Tuning an antibody against an excisionase-family DNA-binding domain

The target is an excisionase-family DNA binding domain protein from Actinomycetes, or possibly one domain of it: MTTYEIKRRWHTVAEVAEMLGYGETKVRMAIIAGDLKSVKDGKLRRILPEWVDEYVALKVAESERNL

The starting binder is an antibody Fv, made of heavy-chain and light-chain variable domains: VH: QVQLVQSGAEVKKPGASVKVSCKASGYDFSIGATNWVRQAPGQGLEWMGWIAPELGDTDYAQKVQGRVTMTADTSTSTAYMDLRSLRSDDTAVYYCARLNYSLFGPSIFVWGQGTTVTVSS VL: DIVMTQTPLSLSVTPGQPASISCKSSQSLDFSDGPGFLYWYLQKPGQPPQLLIYEVSNRDSGVPDRFSGSGSGTDFTLKISRVEAEDVGIYYCMQVYDLPWTFGQGTKVEIK

Backbone model:
Amino acid sequence: MTTYEIKRRWHTVAEVAEMLGYGETKVRMAIIAGDLKSVKDGKLRRILPEWVDEYVALKVAESERNL
Amino acid sequence: QVQLVQSGAEVKKPGASVKVSCKASGYDFSIGATNWVRQAPGQGLEWMGWIAPELGDTDYAQKVQGRVTMTADTSTSTAYMDLRSLRSDDTAVYYCARLNYSLFGPSIFVWGQGTTVTVSS
Amino acid sequence: DIVMTQTPLSLSVTPGQPASISCKSSQSLDFSDGPGFLYWYLQKPGQPPQLLIYEVSNRDSGVPDRFSGSGSGTDFTLKISRVEAEDVGIYYCMQVYDLPWTFGQGTKVEIK
Repeated sequence: MTTYEIKRRWHTVAEVAEMLGYGETKVRMAIIAGDLKSVKDGKLRRILPEWVDEYVALKVAESERNL
Repeated sequence: QVQLVQSGAEVKKPGASVKVSCKASGYDFSIGATNWVRQAPGQGLEWMGWIAPELGDTDYAQKVQGRVTMTADTSTSTAYMDLRSLRSDDTAVYYCARLNYSLFGPSIFVWGQGTTVTVSS
Repeated sequence: DIVMTQTPLSLSVTPGQPASISCKSSQSLDFSDGPGFLYWYLQKPGQPPQLLIYEVSNRDSGVPDRFSGSGSGTDFTLKISRVEAEDVGIYYCMQVYDLPWTFGQGTKVEIK
């Protein structure tokens, strides 16, 4: 029987924390600071994969500017 | 050092609009969000919304949804809050604020000096 | 929206005596790795609010060590070990766990 993979359209704060090697506190700080885009769905935060990519790009650019 | 400097006091009549500016210095204005908070006389503090210019993101408090527009001009490092259809209960001091986030240091808010908006007939 | 409830709303304190202010949130402000972001501000008469405590328990630069913050979950406390005349004003707690930012109603501290 073929195993079916479901690709998530949205990530949770915990999933983004794993992707970035962060704790959840750091991910929430990034959202609150306005560095990482998210949408609120009830009590949950949903993050698109491309918003994680944009966040990484912002942080790379910020690091290079401060060097 | 991070600084937020706001435009001067405004006196308006009910039904008018007000546009408050907040000029930033000491950081990359395009990264992160500028928040707006107000305080009516003798009252507590109330978050109105935010704008994150690089993300193209705004979020507004439900109480002012439909009457407020927050914009940013990254070329002048200035955020704007435009509040329309003013009522007497919009009389308040309006603050802009930013979370100065550091990966390795404290996360500290920086506040503008406040802009008094008086709405009276 | 996260509701922040401060008690008491007013304190009258003899100089040199301790004071304690409670701030309760309508939901936990904890992350999986610790307490959330709760801030304490002092607004002195005729002035804008000034930061006292960031991230639950850390004093801002220049804040005297008689001020301390503590708590987790839904319960947070600001303590002043010895109230002085310059401590008069209105104290606010603020949560930034989620948007919108929300504030307690304020606690007015006076010297008797």

The site is largely helical. Target Thr25, Arg28, Met29, Ile32 and Ala33 line one helix, offering a hydrophobic patch beside polar groups. A loop containing Gly34, Asp35 and Lys37 leads to strands bearing the positively charged Lys40 and Arg45, and a later helix contributes Leu58, Glu62 and Arg65. Residues are numbered sequentially along each chain, so antibody positions may differ from standard schemes.

All structures here are computed, as is every verdict on whether a mutation helps, hurts or leaves binding alone; nothing is measured. Each variant is built on the running best, initially the starting design, and compared with it.

Heavy-chain I31A, in CDR-H1, is predicted to be tolerated. The isoleucine rests against target Leu58 and Glu62, whereas alanine reaches only Leu58. A methyl group appears sufficient here, and the contact with Glu62 seems to add little. A tie does not replace the running best, so Ile31 stays.

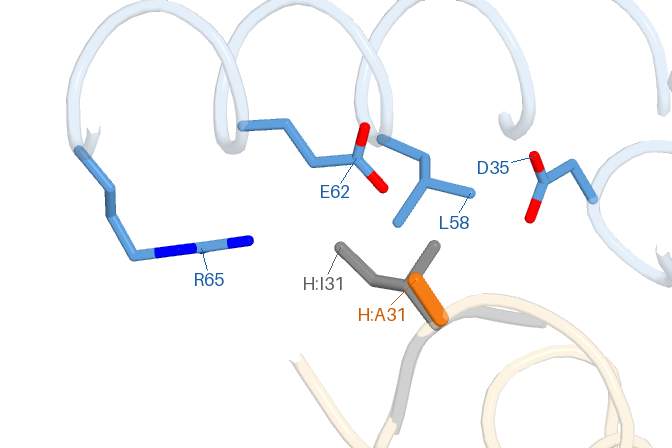
Heavy-chain I31A is shown near target Asp35, Leu58, Glu62 and Arg65, with the old side chain gray, the new one orange and target residues blue. Only one of the repeated predictions is pictured each time, with dashes for its possible hydrogen bonds; only those that persist from model to model count as bonds in the text.

Heavy-chain D28Y, in the same loop, performs about as well as the running best in silico. Aspartate forms a salt bridge with target Arg65, while tyrosine only grazes Glu62 and Asn66. Elsewhere, heavy-chain Ser102 gains a backbone hydrogen bond to target Lys26, and heavy-chain Gly32 loses its own to target Asp35. Heavy-chain Ile31 and light-chain Tyr97 also part from target Glu62 and Arg28, respectively. The salt bridge looks dispensable, though the new bond may offset some losses.

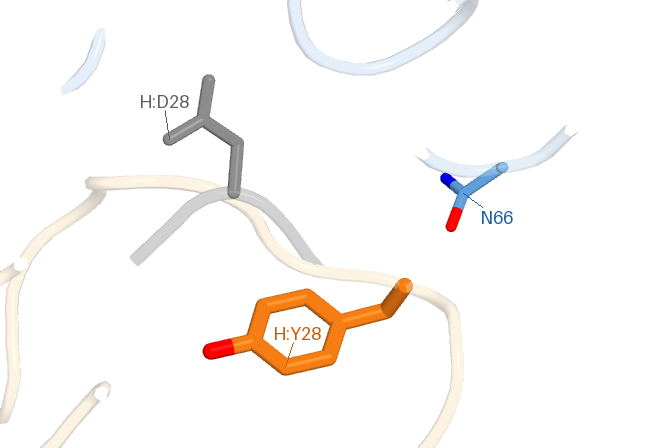
Heavy-chain D28Y appears beside target Asn66, with the old binder laid onto the new pose.

Heavy-chain G32L is predicted to be damaging. This CDR-H1 glycine uses its backbone to hydrogen-bond with target Asp35, and with leucine the complex cannot be modelled reliably. Glycine permits close approach and unusual backbone angles, either of which leucine could disrupt, but there is no dependable structure to confirm that.

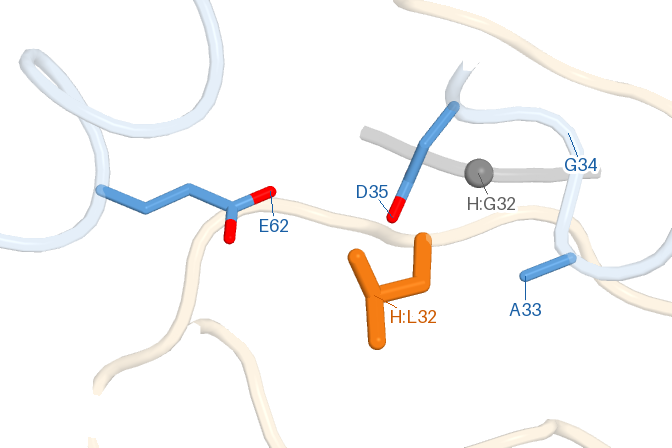
Heavy-chain G32L is drawn with target Ala33, Gly34, Asp35 and Glu62.

Heavy-chain D57G, in CDR-H2, makes no clear difference to the prediction. Neither aspartate nor glycine keeps a consistent contact with the target, which plausibly explains why removing a charged side chain matters so little. The running best is unchanged.

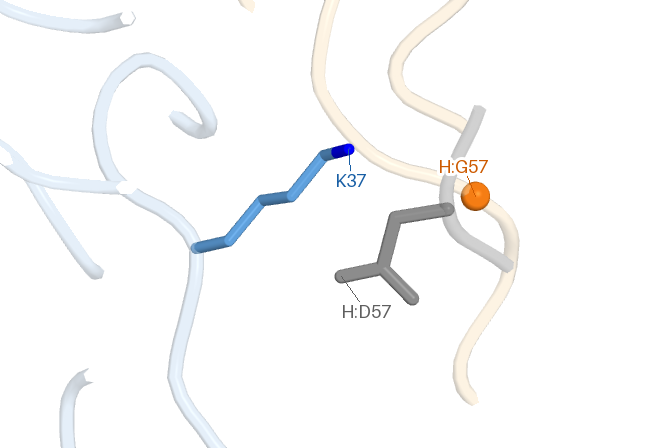
Heavy-chain D57G is shown with target Lys37.

With heavy-chain A33L, the design underperforms in silico. The original CDR-H1 alanine makes a backbone-to-backbone hydrogen bond with the target's own Ala33, while the leucine variant finds no trustworthy docking arrangement. Such a bond brings the main chains close together, so the likely problem is a lack of room for a larger side chain.

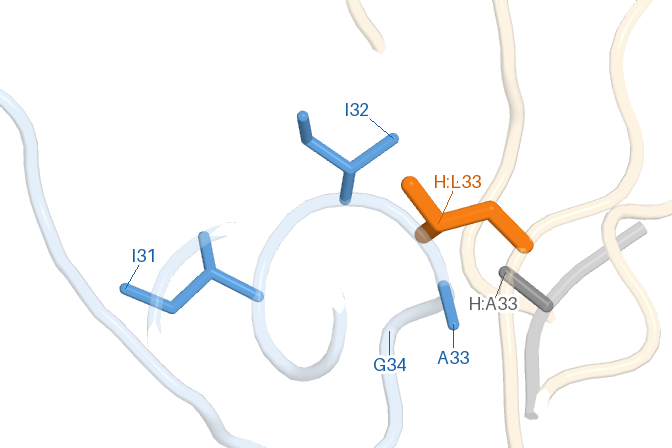
Heavy-chain A33L is pictured alongside target Ile31, Ile32, Ala33 and Gly34.

Light-chain D98Y, in CDR-L3, is predicted to be severely damaging. Aspartate lies against target Lys40 and forms salt bridges with Lys40 and Arg45. With tyrosine, the antibody's placement becomes uncertain. The mutation removes a negative charge facing a positive patch and adds a bulky ring, and this variant alone cannot separate those effects.

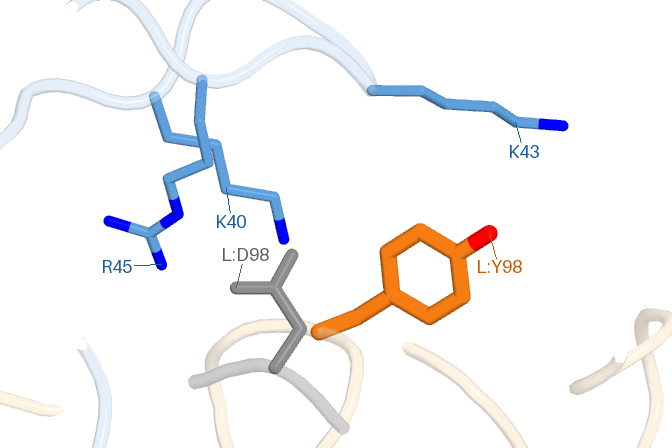
Light-chain D98Y is laid onto the earlier design's pose, near target Lys40, Lys43 and Arg45.

Light-chain W101L, also in CDR-L3, outperforms the starting design in silico. Tryptophan and leucine both only brush target Ile32, so their direct contacts do not explain the gain. One possibility is that the smaller side chain lets the surrounding loops settle more comfortably against the target. The mutation is carried forward in the new running best.

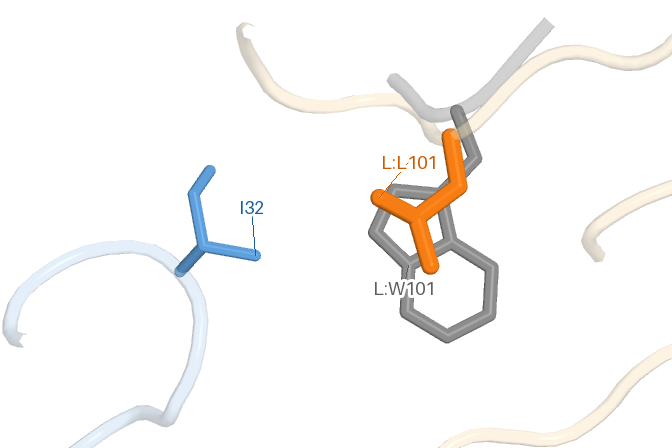
Light-chain W101L is shown next to target Ile32.

Light-chain V96W underperforms this running best in silico. The CDR-L3 valine sits against target Met29 and Ile32, and tryptophan touches the same residues, but light-chain Ser32 loses a hydrogen bond to target Glu24. The large ring may nudge neighbouring CDR-L1 out of position without finding any new partner in return.

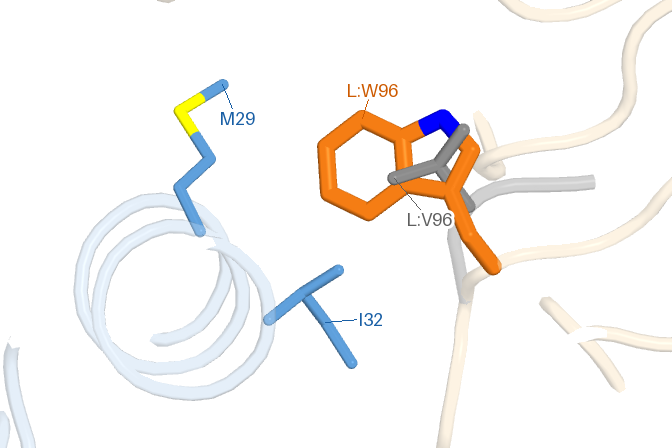
Light-chain V96W is drawn with target Met29 and Ile32.

Heavy-chain W50K, in CDR-H2, is predicted to be damaging. Tryptophan lies against target Gly34, whereas lysine holds no lasting contact. Nearby, heavy-chain Leu55 also leaves target Gly34, although it gains a backbone hydrogen bond to target Lys37. Glycine exposes backbone that a flat ring can cover well. A flexible, charged lysine is probably a poor substitute for that surface.

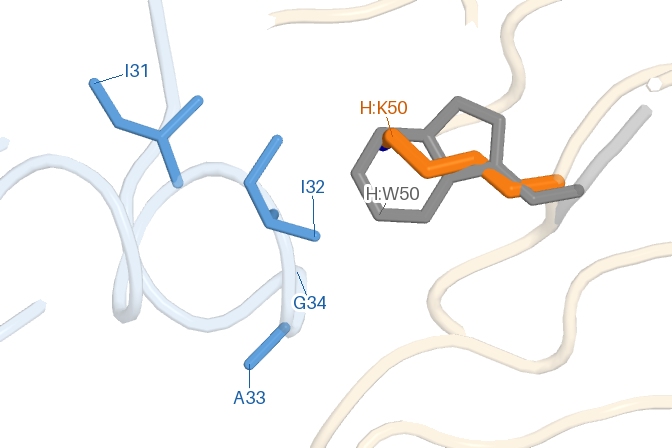
Heavy-chain W50K appears with target Ile31, Ile32, Ala33 and Gly34.

Light-chain F37L, in CDR-L1, comes out level with the running best in silico. Phenylalanine contacts target Thr25 and Met29, and leucine retains only Met29. Leucine is a reasonable hydrophobic partner for methionine, and the aromatic ring's extra reach seems unnecessary.

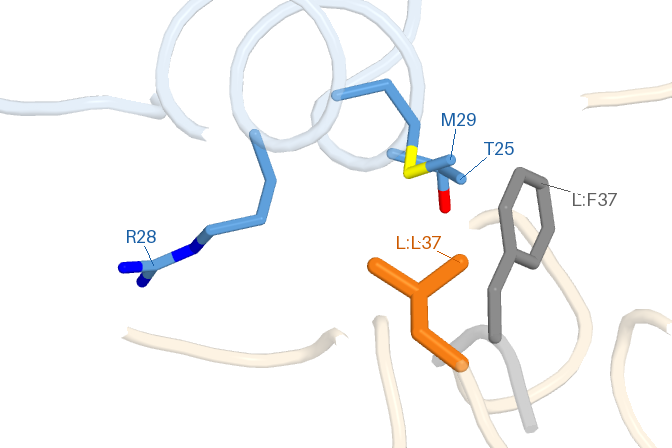
Light-chain F37L is shown with target Thr25, Arg28 and Met29.

Light-chain F37A is also predicted to be tolerated. Alanine gives up target Thr25 and only skims Met29, while heavy-chain Ser107 in CDR-H3 gains contact with that methionine. This may partly compensate, but together with the leucine result it suggests that bulk at light-chain position 37 is optional. Neither substitution is kept.

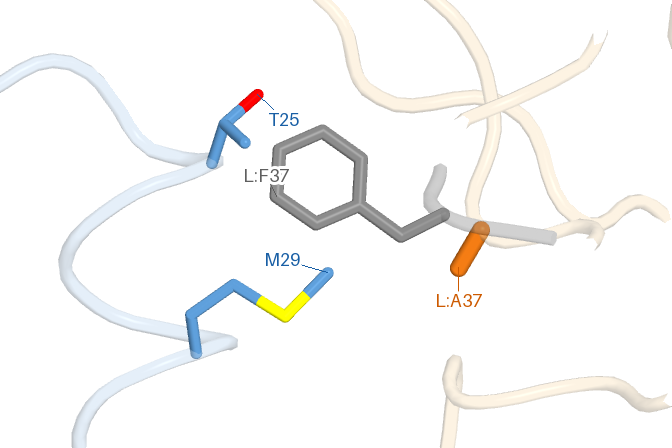
Light-chain F37A is pictured near target Thr25 and Met29.

Light-chain D98Y, now made alongside the retained W101L, again underperforms by a wide margin in silico. In this background, aspartate forms salt bridges with target Arg28 as well as Lys40 and Arg45. The tyrosine variant once more yields no reliable complex, so the gain elsewhere in CDR-L3 does not rescue it.

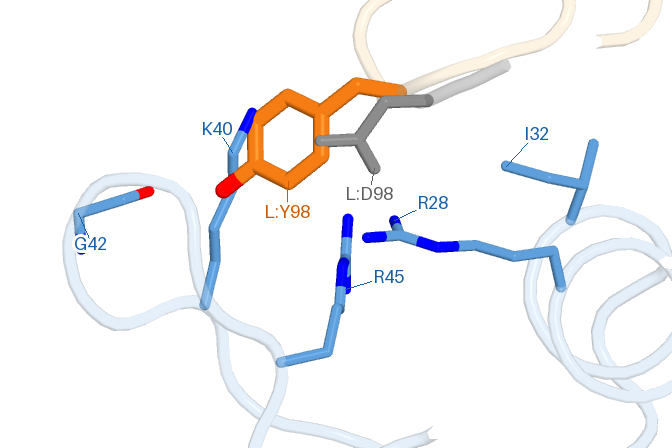
Light-chain D98Y is overlaid on the earlier design's pose, with target Arg28, Ile32, Lys40, Gly42 and Arg45.

For light-chain D98G, the predicted damage is severe as well. The salt bridges to target Arg28, Lys40 and Arg45 disappear, leaving a faint contact with Ile32. Light-chain Asp33 also loses contact with target Glu24, while heavy-chain Tyr101 picks up target Lys26. Since both a large and a tiny neutral replacement fare badly, crowding alone is an unlikely explanation. Loss of the negative charge is the simplest shared cause.

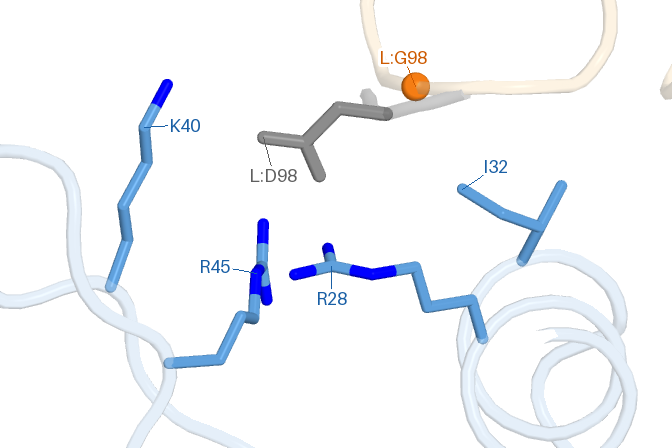
Light-chain D98G is drawn among target Arg28, Ile32, Lys40 and Arg45.

Light-chain V96M is predicted to be tolerated. Methionine keeps valine's contact with target Ile32 but drops Met29. Light-chain Leu99 gains a backbone hydrogen bond to target Arg45, and heavy-chain Leu55 loses touch with target Asp35. A flexible methionine may adapt to a space that suits rigid tryptophan poorly. With no net benefit, valine remains.

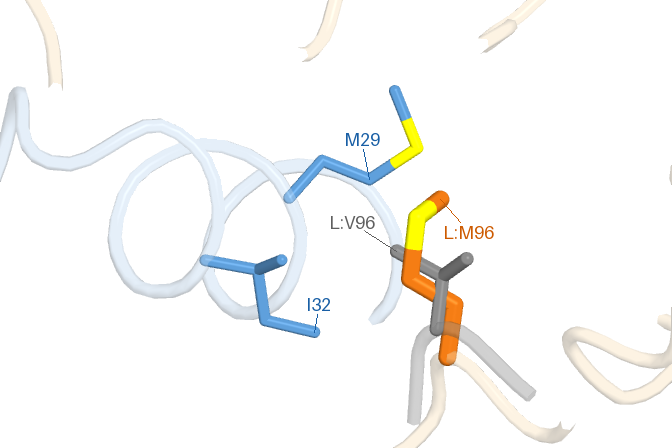
Light-chain V96M appears beside target Met29 and Ile32.

Heavy-chain E54R, in CDR-H2, is predicted to be advantageous. Like glutamate, arginine leans on target Leu58, but it also hydrogen-bonds to the backbone of target Glu54. Backbone hydrogen bonds appear between heavy-chain Leu55 and target Lys37 and between light-chain Tyr97 and target Arg28, while heavy-chain Ile31 loses target Glu62. Arginine combines a long nonpolar stem with a tip that donates hydrogen bonds, and its positive charge may better suit a neighbourhood containing target Asp35 and Glu54. It joins light-chain W101L in the running best.

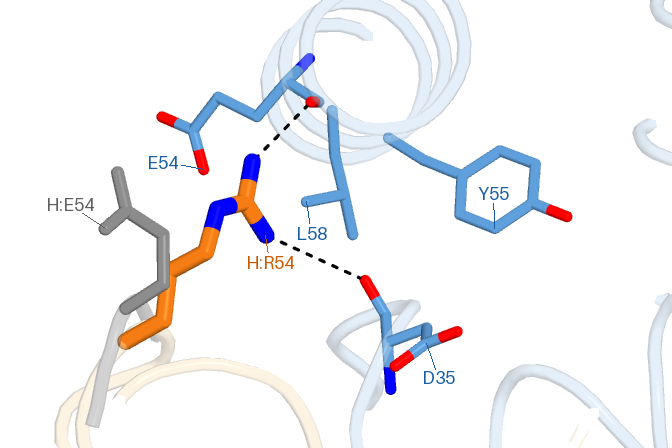
Heavy-chain E54R is shown with target Asp35, Glu54, Tyr55 and Leu58.

Heavy-chain I31Y underperforms the updated running best in silico. Tyrosine preserves isoleucine's contact with target Leu58, but heavy-chain Arg54 loses its hold on that leucine. Heavy-chain Gly32 gains a backbone hydrogen bond to target Asp35 and heavy-chain Tyr101 meets target Lys26, apparently without making up the difference. Given that alanine is tolerated in the starting background, the trouble may be excess bulk, with the ring competing against the arginine for space.

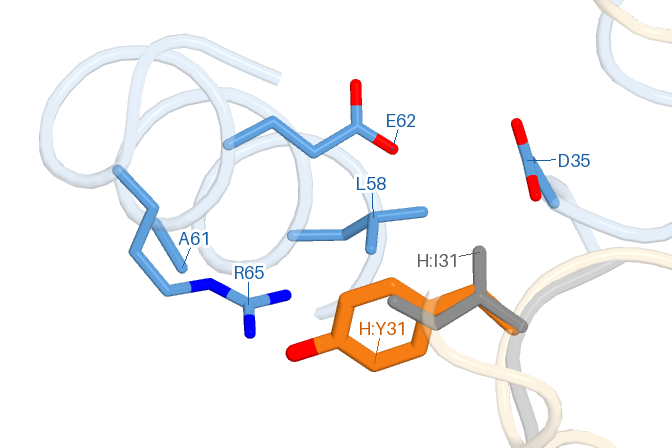
Heavy-chain I31Y is pictured with target Asp35, Leu58, Ala61, Glu62 and Arg65.

Light-chain F31T, in CDR-L1, outperforms the running best in silico. Phenylalanine rests against target Glu24 and Arg28. Threonine keeps Glu24, gives up Arg28 and adds a hydrogen bond to target Thr25, while heavy-chain Trp50 gains contact with target Ile32. A small side chain with a hydroxyl plausibly matches this polar end of the helix better than a hydrophobic ring does. The mutation is kept.

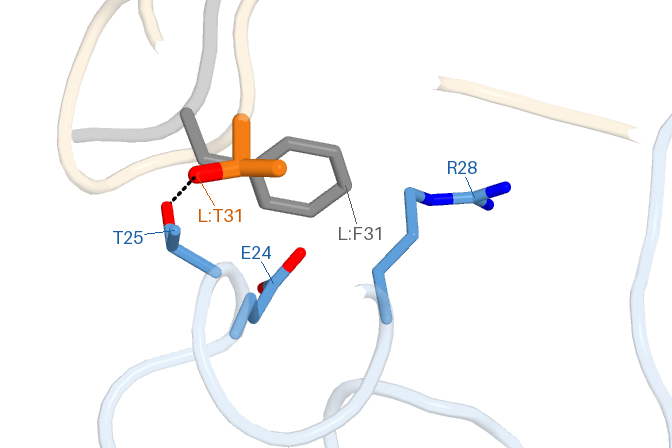
Light-chain F31T is drawn with target Glu24, Thr25 and Arg28.

The best design overall combines heavy-chain E54R with light-chain F31T and W101L. It far outperforms the start in silico, although its interface is modelled with only moderate confidence.

Its sequence is: VH: QVQLVQSGAEVKKPGASVKVSCKASGYDFSIGATNWVRQAPGQGLEWMGWIAPRLGDTDYAQKVQGRVTMTADTSTSTAYMDLRSLRSDDTAVYYCARLNYSLFGPSIFVWGQGTTVTVSS VL: DIVMTQTPLSLSVTPGQPASISCKSSQSLDTSDGPGFLYWYLQKPGQPPQLLIYEVSNRDSGVPDRFSGSGSGTDFTLKISRVEAEDVGIYYCMQVYDLPLTFGQGTKVEIK

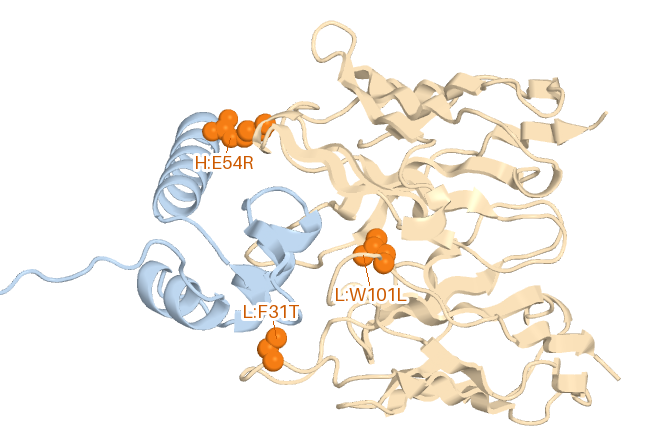
The whole final complex is shown with the target pale blue, the binder pale orange and the side chains that differ from the start as orange spheres.

What the predictions favor most clearly is a negative charge facing target Lys40 and Arg45, supplied by light-chain Asp98. They also favor small residues at heavy-chain positions 32 and 33, where the backbones approach closely, and tryptophan over lysine at heavy-chain position 50, against target Ile32 and Gly34. In the final model, heavy-chain Leu99 and Tyr101 cover the hydrophobic patch around target Met29 and Ala33, and light-chain Ser32 and Asp33 hydrogen-bond around target Glu24 and Thr25, though no variant tests these binder residues directly.

Around that core, the predictions prefer a small polar threonine at light-chain position 31 and leucine over tryptophan at light-chain position 101. Arginine is preferred to glutamate at heavy-chain position 54, beside target Leu58, although its hydrogen bond is absent from the final model. Heavy-chain positions 28 and 57 and light-chain position 37 accept the substitutions tried. The changes to avoid, by these predictions, are large aromatic rings at heavy-chain position 31 or light-chain position 96, added bulk where the backbones meet, and above all loss of the light-chain aspartate that faces the target's positive patch.